# Side-chain changes in a minibinder against a Rhizopus protein

The target is a reverse transcriptase zinc-binding domain-containing protein from Rhizopus.

Target sequence: MFSFNPNSQITNISPNNWKAFINSPMHHIPRNVWYRLLHKKLSTRANLHRIIPAKVDDDYCQLCKLPETEQHMLFTCIQKQDLWNAAFKKYLSNPKDPNCSSIFEDLSTLRLSKYYILHYHDKFTIYGFFATVIRFIWKAHWQQFFEQTPVVDEIVLNQIQKELLKLSAYNSLC

Starting minibinder: DDDDLEEIFRELEKIIAKMSDNKDKKKILMEFLEELWEELERQDGFDKDEIDWALIPLVEYWRMRK

Predicted starting complex, target first:
Amino acid sequence: MFSFNPNSQITNISPNNWKAFINSPMHHIPRNVWYRLLHKKLSTRANLHRIIPAKVDDDYCQLCKLPETEQHMLFTCIQKQDLWNAAFKKYLSNPKDPNCSSIFEDLSTLRLSKYYILHYHDKFTIYGFFATVIRFIWKAHWQQFFEQTPVVDEIVLNQIQKELLKLSAYNSLC
Amino acid sequence: DDDDLEEIFRELEKIIAKMSDNKDKKKILMEFLEELWEELERQDGFDKDEIDWALIPLVEYWRMRK
Repeated sequence: MFSFNPNSQITNISPNNWKAFINSPMHHIPRNVWYRLLHKKLSTRANLHRIIPAKVDDDYCQLCKLPETEQHMLFTCIQKQDLWNAAFKKYLSNPKDPNCSSIFEDLSTLRLSKYYILHYHDKFTIYGFFATVIRFIWKAHWQQFFEQTPVVDEIVLNQIQKELLKLSAYNSLC
Repeated sequence: DDDDLEEIFRELEKIIAKMSDNKDKKKILMEFLEELWEELERQDGFDKDEIDWALIPLVEYWRMRK
């Protein structure tokens, strides 16, 4: 088990994987979210509870009633698991049934070489895929946070599809 | 400093006040901003990273202002 070292400050990420992340094209919003994930700086309910306790009155996911860690917030919440599973099934050749804890680990360490995009979707990168899913899970999370309404999987998956089609069209012109 | 932060919150309040296309969303955003400001006043302020951290949800929700 490797300890995280804040001063170096992402010690379990290889230089090649950092270079790949930095150089991969992705929308600025999910790039920022992913960067915050790498630095453990997401605005989880636990963090917000400490800052604005009158508005955020506990540390627990409003849906699952489990502590809202970064892992839970974007990956292992049941609502987010359904979205990750559907996106993987549609766009990746492997794994067929992803483990969302493993996705969290892999994105937190930039160890993405085991993920393969289905060949007829080869016009966007694996970084572009993950960034796009992160983008719309993040958007759905804050919509649910403020409006107290459940996330509608079909809407989020349609947003992901539209964005991935845009990425595919852009890369085809190049 | 406190004067710069107060100015940022006033600007955010003006931006939210100009929203005309969703009264419920405007109210939700304004209440969040006001509650955050009240906590800041009660606690003799927060460090800059904590303030940025707390404003992220507000900015993300405002971006969805349709």

All structures and binding outcomes described here are computed predictions, untested by experiment.

## 1. D49E, E50D, W53N and R63I

Together, these changes are predicted to stabilize the complex relative to the starting design. Binder N53 gives up tryptophan's broad packing but hydrogen-bonds to target R36 and S43, while binder E49 and D50 form new salt bridges with target K41 and R50, respectively. Binder I63 only grazes target I29. Polar groups seem to suit this basic patch, although no change is tested alone. This variant becomes the parent, the design on which further changes are made and judged.

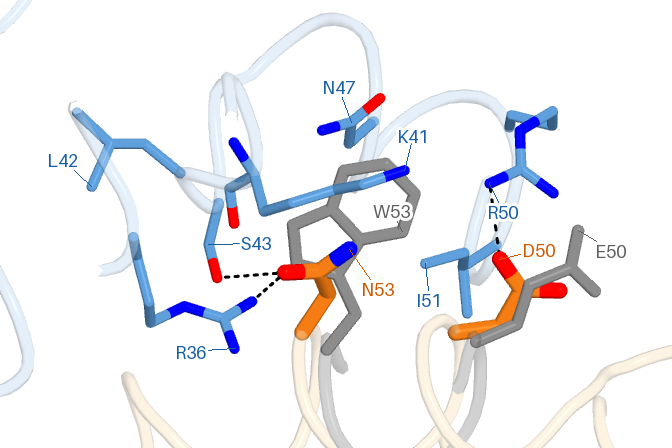
W53N and E50D near target R36, K41, S43 and R50, with old side chains gray, new ones orange and target residues blue. Dashes in these pictures mark polar contacts in a single prediction; the text counts only contacts that most of the models share.

## 2. N53L and L58Q

Predicted binding is sharply reduced, and the variant cannot be placed reliably on the target. Leucine cannot make the side-chain hydrogen bonds of binder N53, and glutamine puts a polar group near target F146. Either could be responsible, and neither is kept.

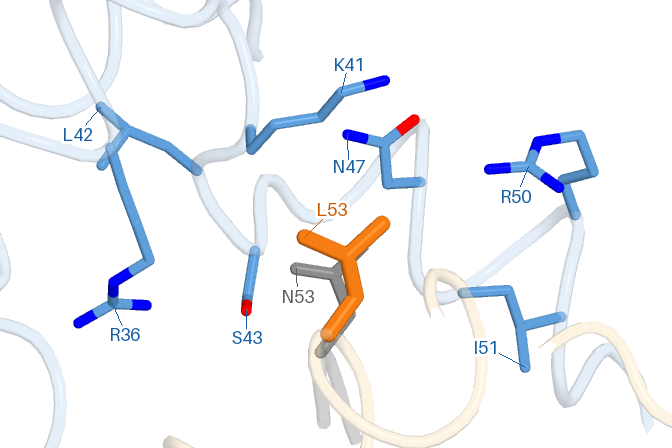
N53L beside target R36, K41, S43 and N47.

## 3. E31A, F32H, E39Q and M64P

This set comes out far behind in the prediction, with no trustworthy bound structure. In the parent, binder F32 rests against target F145 and F146, and binder M64 against target K139, W142 and Q143. Histidine is more polar than phenylalanine and proline disrupts helices, so both patches may suffer.

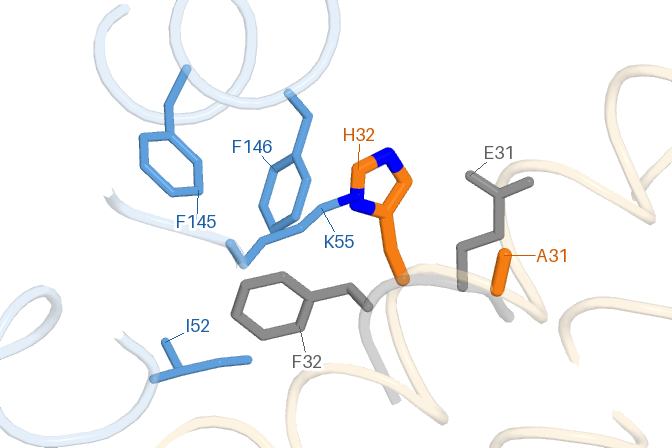
F32H and E31A, laid onto the parent's pose, near target I52, K55, F145 and F146.

## 4. E35W, I56Y, E60I and Y61R

The combination is predicted to be strongly deleterious, leaving the binding mode uncertain. Isoleucine cannot reproduce the hydrogen bond from binder E60 to target W138, and arginine replaces a ring lying against target F146 and E147. Larger residues at binder positions 35 and 56 may also crowd the interface.

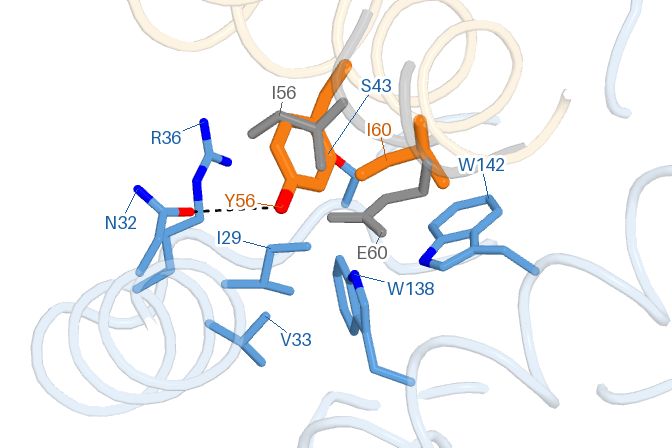
I56Y and E60I near target I29, R36, W138 and W142.

## 5. I28R and F46V

These changes are predicted to destabilize the complex. Binder R28 exchanges nonpolar contact with target F146 for hydrogen bonds to the backbone of that residue and E147, while the smaller binder V46 still meets target I51. Binder E39 also leaves target I52 and P53. The new bonds may not repay the lost packing.

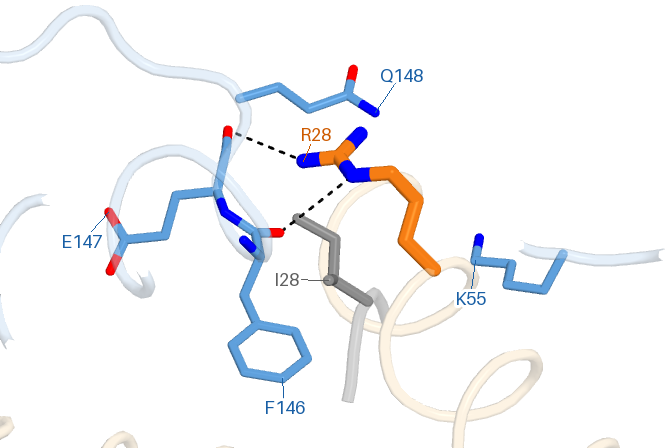
I28R beside target K55, F146, E147 and Q148.

## 6. I28R and E39V

This pair falls far behind the parent in the prediction. Binder R28 again reaches the target backbone, and binder V39 contacts target I51 instead of I52 and P53. Elsewhere, binder N53 loses its hydrogen bond to target R36. Two setbacks with I28R cast suspicion on the arginine without isolating it.

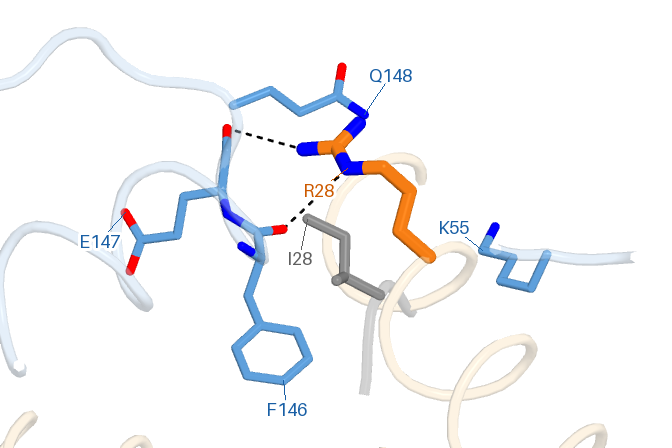
I28R with target K55 and F146 to Q148.

## 7. K25L and P57T

Predicted binding is improved. Binder L25 lies against target F146 and E147, where lysine had no lasting contact. Binder T57 keeps proline's contact with target W142, loses those with S43, L48 and F146, and adds W138 and a hydrogen bond to R36. The binder shifts, bringing its L29 onto target F146 and its E31 into a salt bridge with target K55. Both added nonpolar cover and the new hydroxyl plausibly help. This variant becomes the parent.

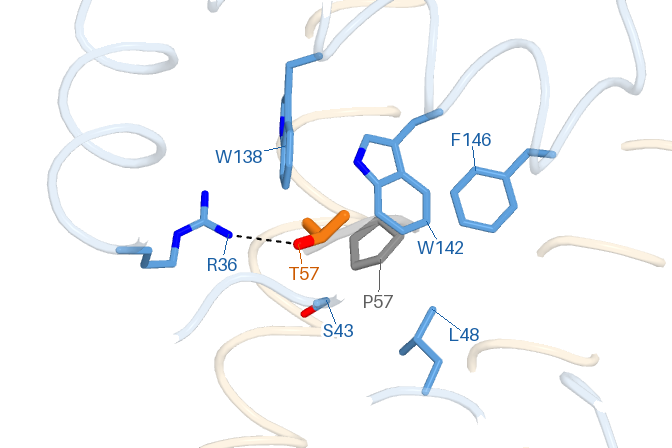
P57T among target R36, S43, L48, W138, W142 and F146.

## 8. W37K, E38R, E39V and D47P

The net effect is predicted to be neutral, so the parent stays. Binder positions 37 and 38 make no persistent target contact before or after. Binder V39 only brushes target I51 and I52, and P47 removes the binder loop's salt bridge to target R50. These contacts appear dispensable here, perhaps because binder D50 also pairs with that arginine.

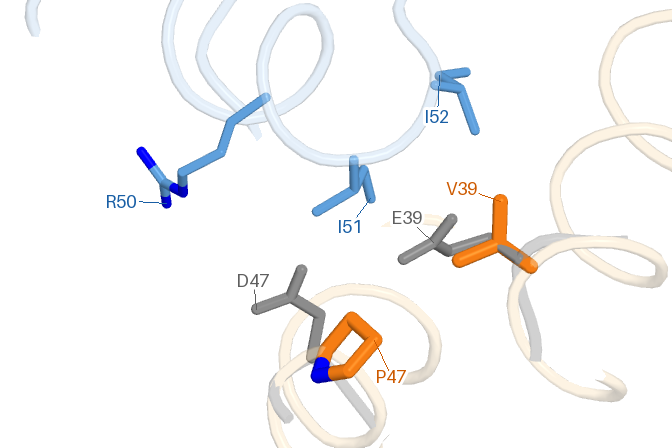
E39V and D47P near target R50, I51 and I52.

## 9. L29I, D47E, D50R and I56Q

The variant comes out behind in the prediction. Binder I29 and E47 preserve their predecessors' contacts, and binder Q56 gains a hydrogen bond to target R36. However, arginine at binder position 50 replaces a salt bridge with a positive charge close to the target's own R50, making repulsion the likeliest explanation.

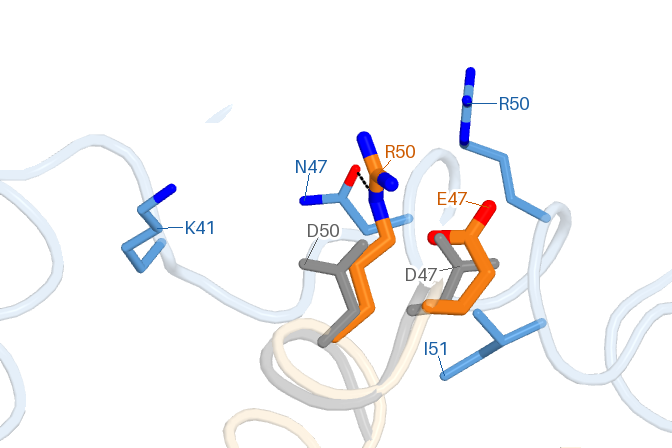
D50R and D47E facing target K41, N47, R50 and I51.

## 10. L29A and E39L

These changes are predicted to destabilize the complex greatly. Binder A29 no longer reaches target F146, whereas binder L39 maintains contact with target I51. Lost cover over the aromatic ring is a plausible cause, though binder D50 also slips away from target I51.

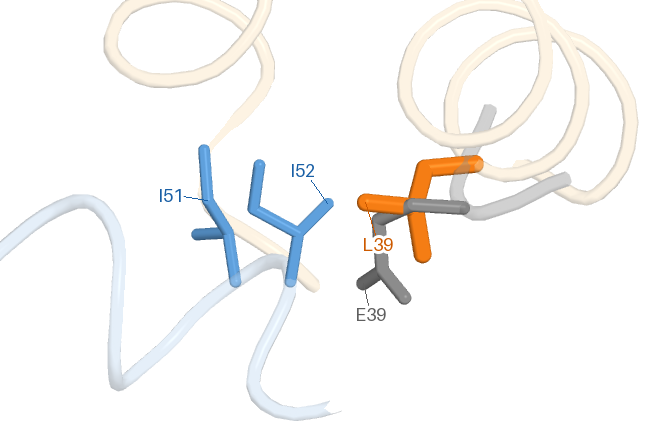
E39L beside target I51 and I52.

## 11. D47E, E49R, D50N and Y61S

Predicted binding is much reduced, and no dependable docking emerges. The changes at binder positions 49 and 50 remove the charges that pair with target K41 and R50. Serine also lacks the ring with which binder Y61 spans target W142, Q143, F146 and E147. Either loss could matter.

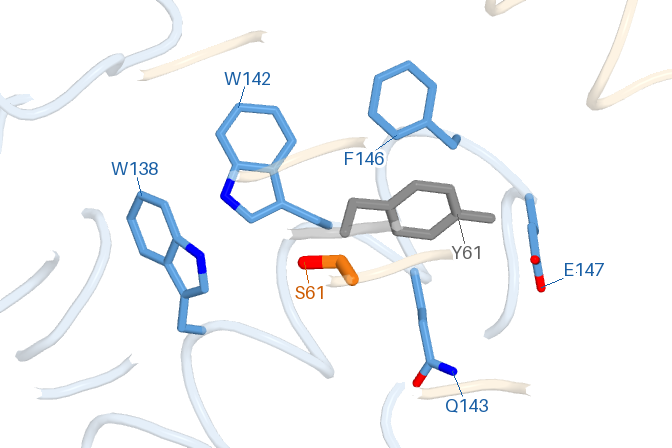
Y61S near target W142, Q143, F146 and E147.

## 12. I28Q and Y61H

Predicted binding is essentially unchanged. Binder H61 retains tyrosine's packing partners and its hydrogen bond to target E147, suggesting that another polar ring can serve. Binder Q28 hydrogen-bonds to target K55 and contacts target F146, which binder L58 now leaves. The parent is retained.

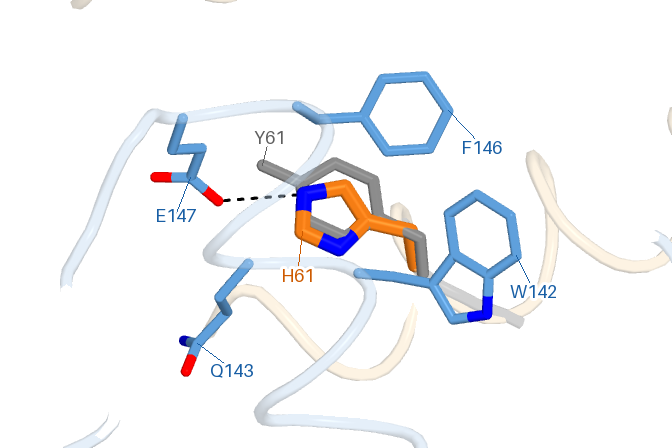
Y61H against target W142, Q143, F146 and E147.

## 13. D24I and L29A

The prediction rates this pair as strongly deleterious. Binder position 24 has no stable target contact with either residue, while alanine at position 29 again abandons target F146. Alongside variant 10, this suggests that the binder needs a larger nonpolar side chain there.

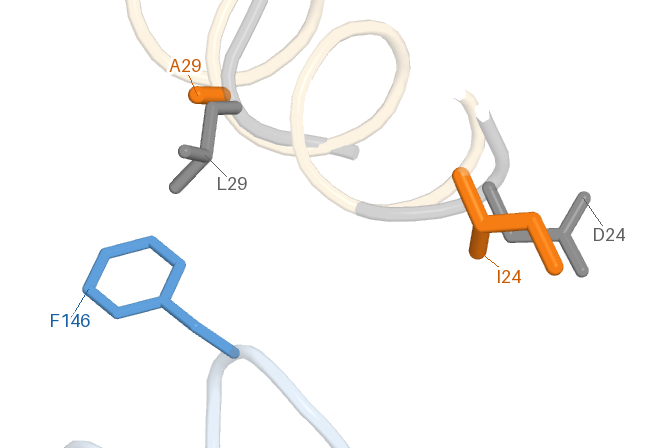
L29A and D24I with target F146.

## 14. A54N, E60R, I63Y and M64L

This variant trails far behind in the prediction, without a credible binding mode. In the parent, binder E60 forms a salt bridge with target R36 and a hydrogen bond with W138, so reversing its charge may cause repulsion. Asparagine could also crowd the spot where the backbone of binder A54 bonds to target S43.

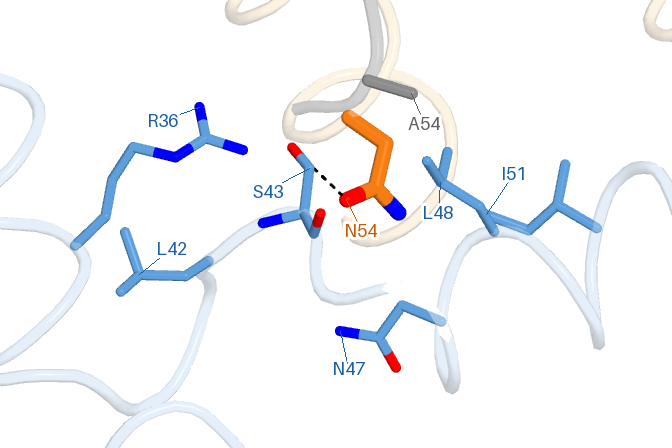
A54N near target R36, S43, N47, L48 and I51.

## 15. E31F, L36F, I56V and T57S

A large destabilization is predicted, and the binder's placement is unresolved. Binder F31 cannot form the salt bridge to target K55, and binder F36 may be too bulky beside target I52. Serine keeps the hydroxyl of binder T57 but offers less surface to target W138 and W142. Their individual effects cannot be separated.

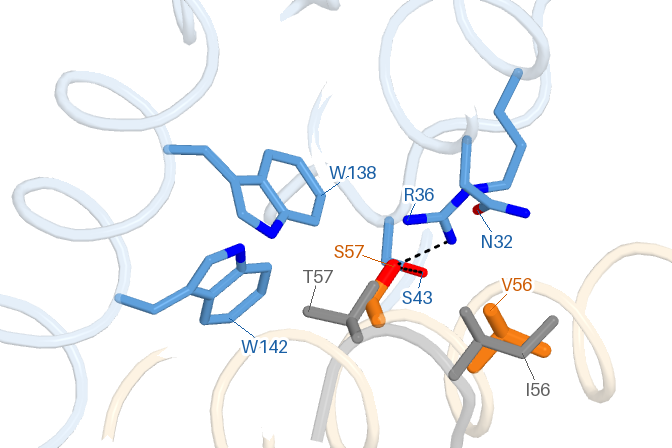
T57S and I56V near target N32, R36, W138 and W142.

## 16. N22S and D24I

Predicted binding is reduced. Neither binder position steadily touches the target before or after, so direct contacts do not explain the result, although binder N53 loses contact with target R36. D24I may therefore also have contributed to the decline in variant 13.

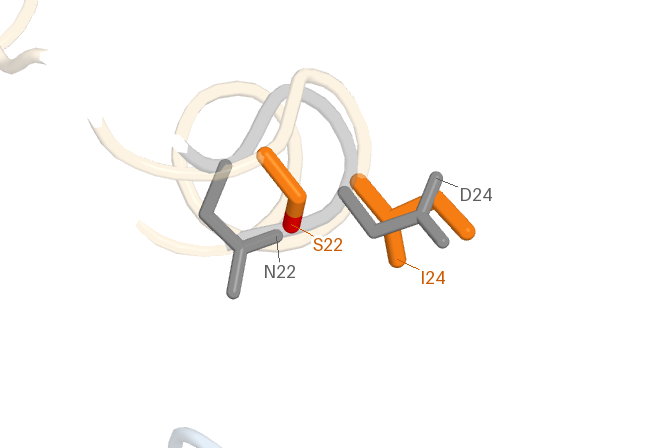
N22S and D24I, with no target residue close enough to be drawn.

## 17. E31R, E35A, D50E and R65N

These changes are predicted to be markedly deleterious. Binder E50 keeps its bonds to target N47 and R50, and binder N65 gains one to target Q143. However, binder R31 forfeits the salt bridge to target K55, and binder L25 and L29 both leave target F146. The cost probably lies in this loosening of the binder's second helix.

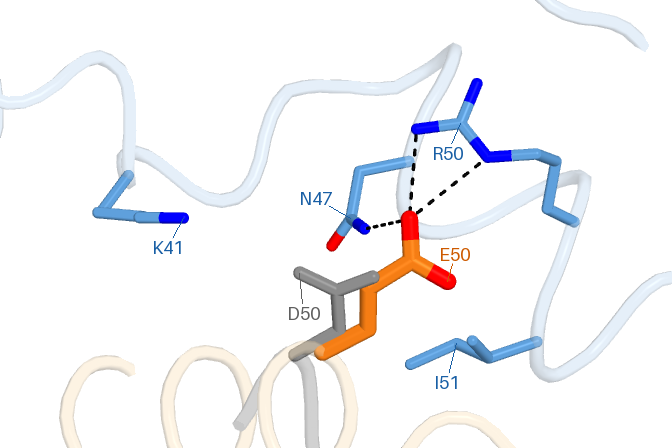
D50E facing target K41, N47, R50 and I51.

## 18. L25N and M64G

The pair comes out far behind in the prediction and is not kept. Binder N25 only skims target F146 and E147, and binder G64 loses methionine's contacts with target I29, W138 and K139. Stripping nonpolar surface from both sites probably accounts for the drop, and glycine may also weaken the helix.

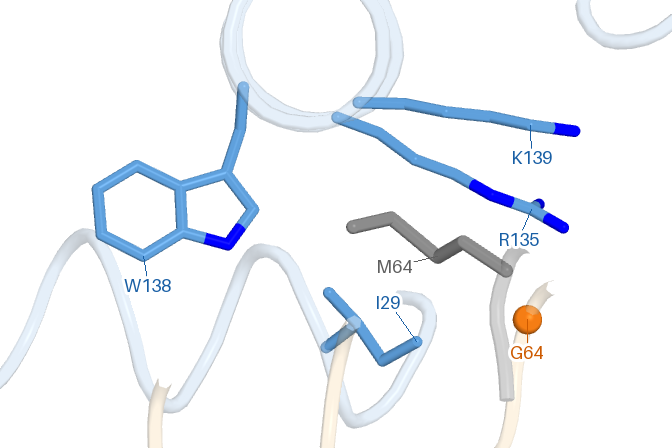
M64G near target I29, R135, W138 and K139.

## What the target wants from a binder

The best design is variant 7, which carries K25L, D49E, E50D, W53N, P57T and R63I. It comes out far ahead of the start in the prediction, with a confidently modelled interface.

Final sequence: DDDDLEEIFRELEKIIAKMSDNKDLKKILMEFLEELWEELERQDGFDKEDIDNALITLVEYWIMRK

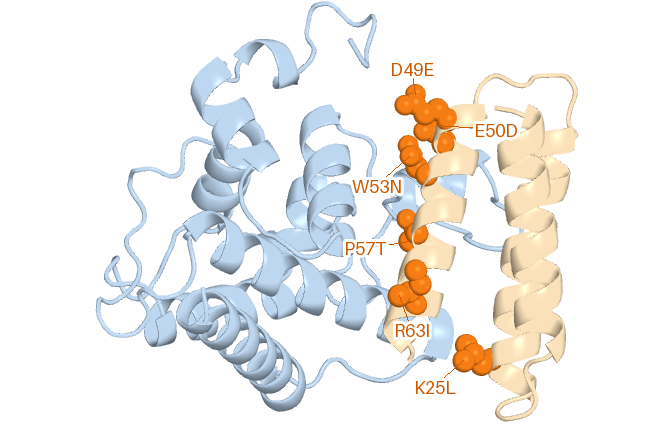
The final complex, with the target pale blue, the binder pale orange and side chains that differ from the start as orange spheres.

The predictions favor nonpolar cover over target F146 and I52, supplied by binder L25, L29, F32, L36 and L58. Around target W138 and W142, they favor threonine at binder position 57, a hydrogen-bonding ring such as tyrosine or histidine at 61, and a long nonpolar side chain like methionine at 64.

They also favor acids facing the target's basic residues: binder E31, E49, D50 and E60 pair with target K55, K41, R50 and R36, respectively. A small polar residue, asparagine, suits binder position 53 beside target S43.

Variants fare worse in the predictions when they reverse those charges, shrink binder position 29 to alanine, put arginine at 28, remove the ring at 61, or put proline or glycine at 64. Binder positions 37, 38 and 47 appear more tolerant. Because every variant combines changes, these preferences for individual positions remain inferences.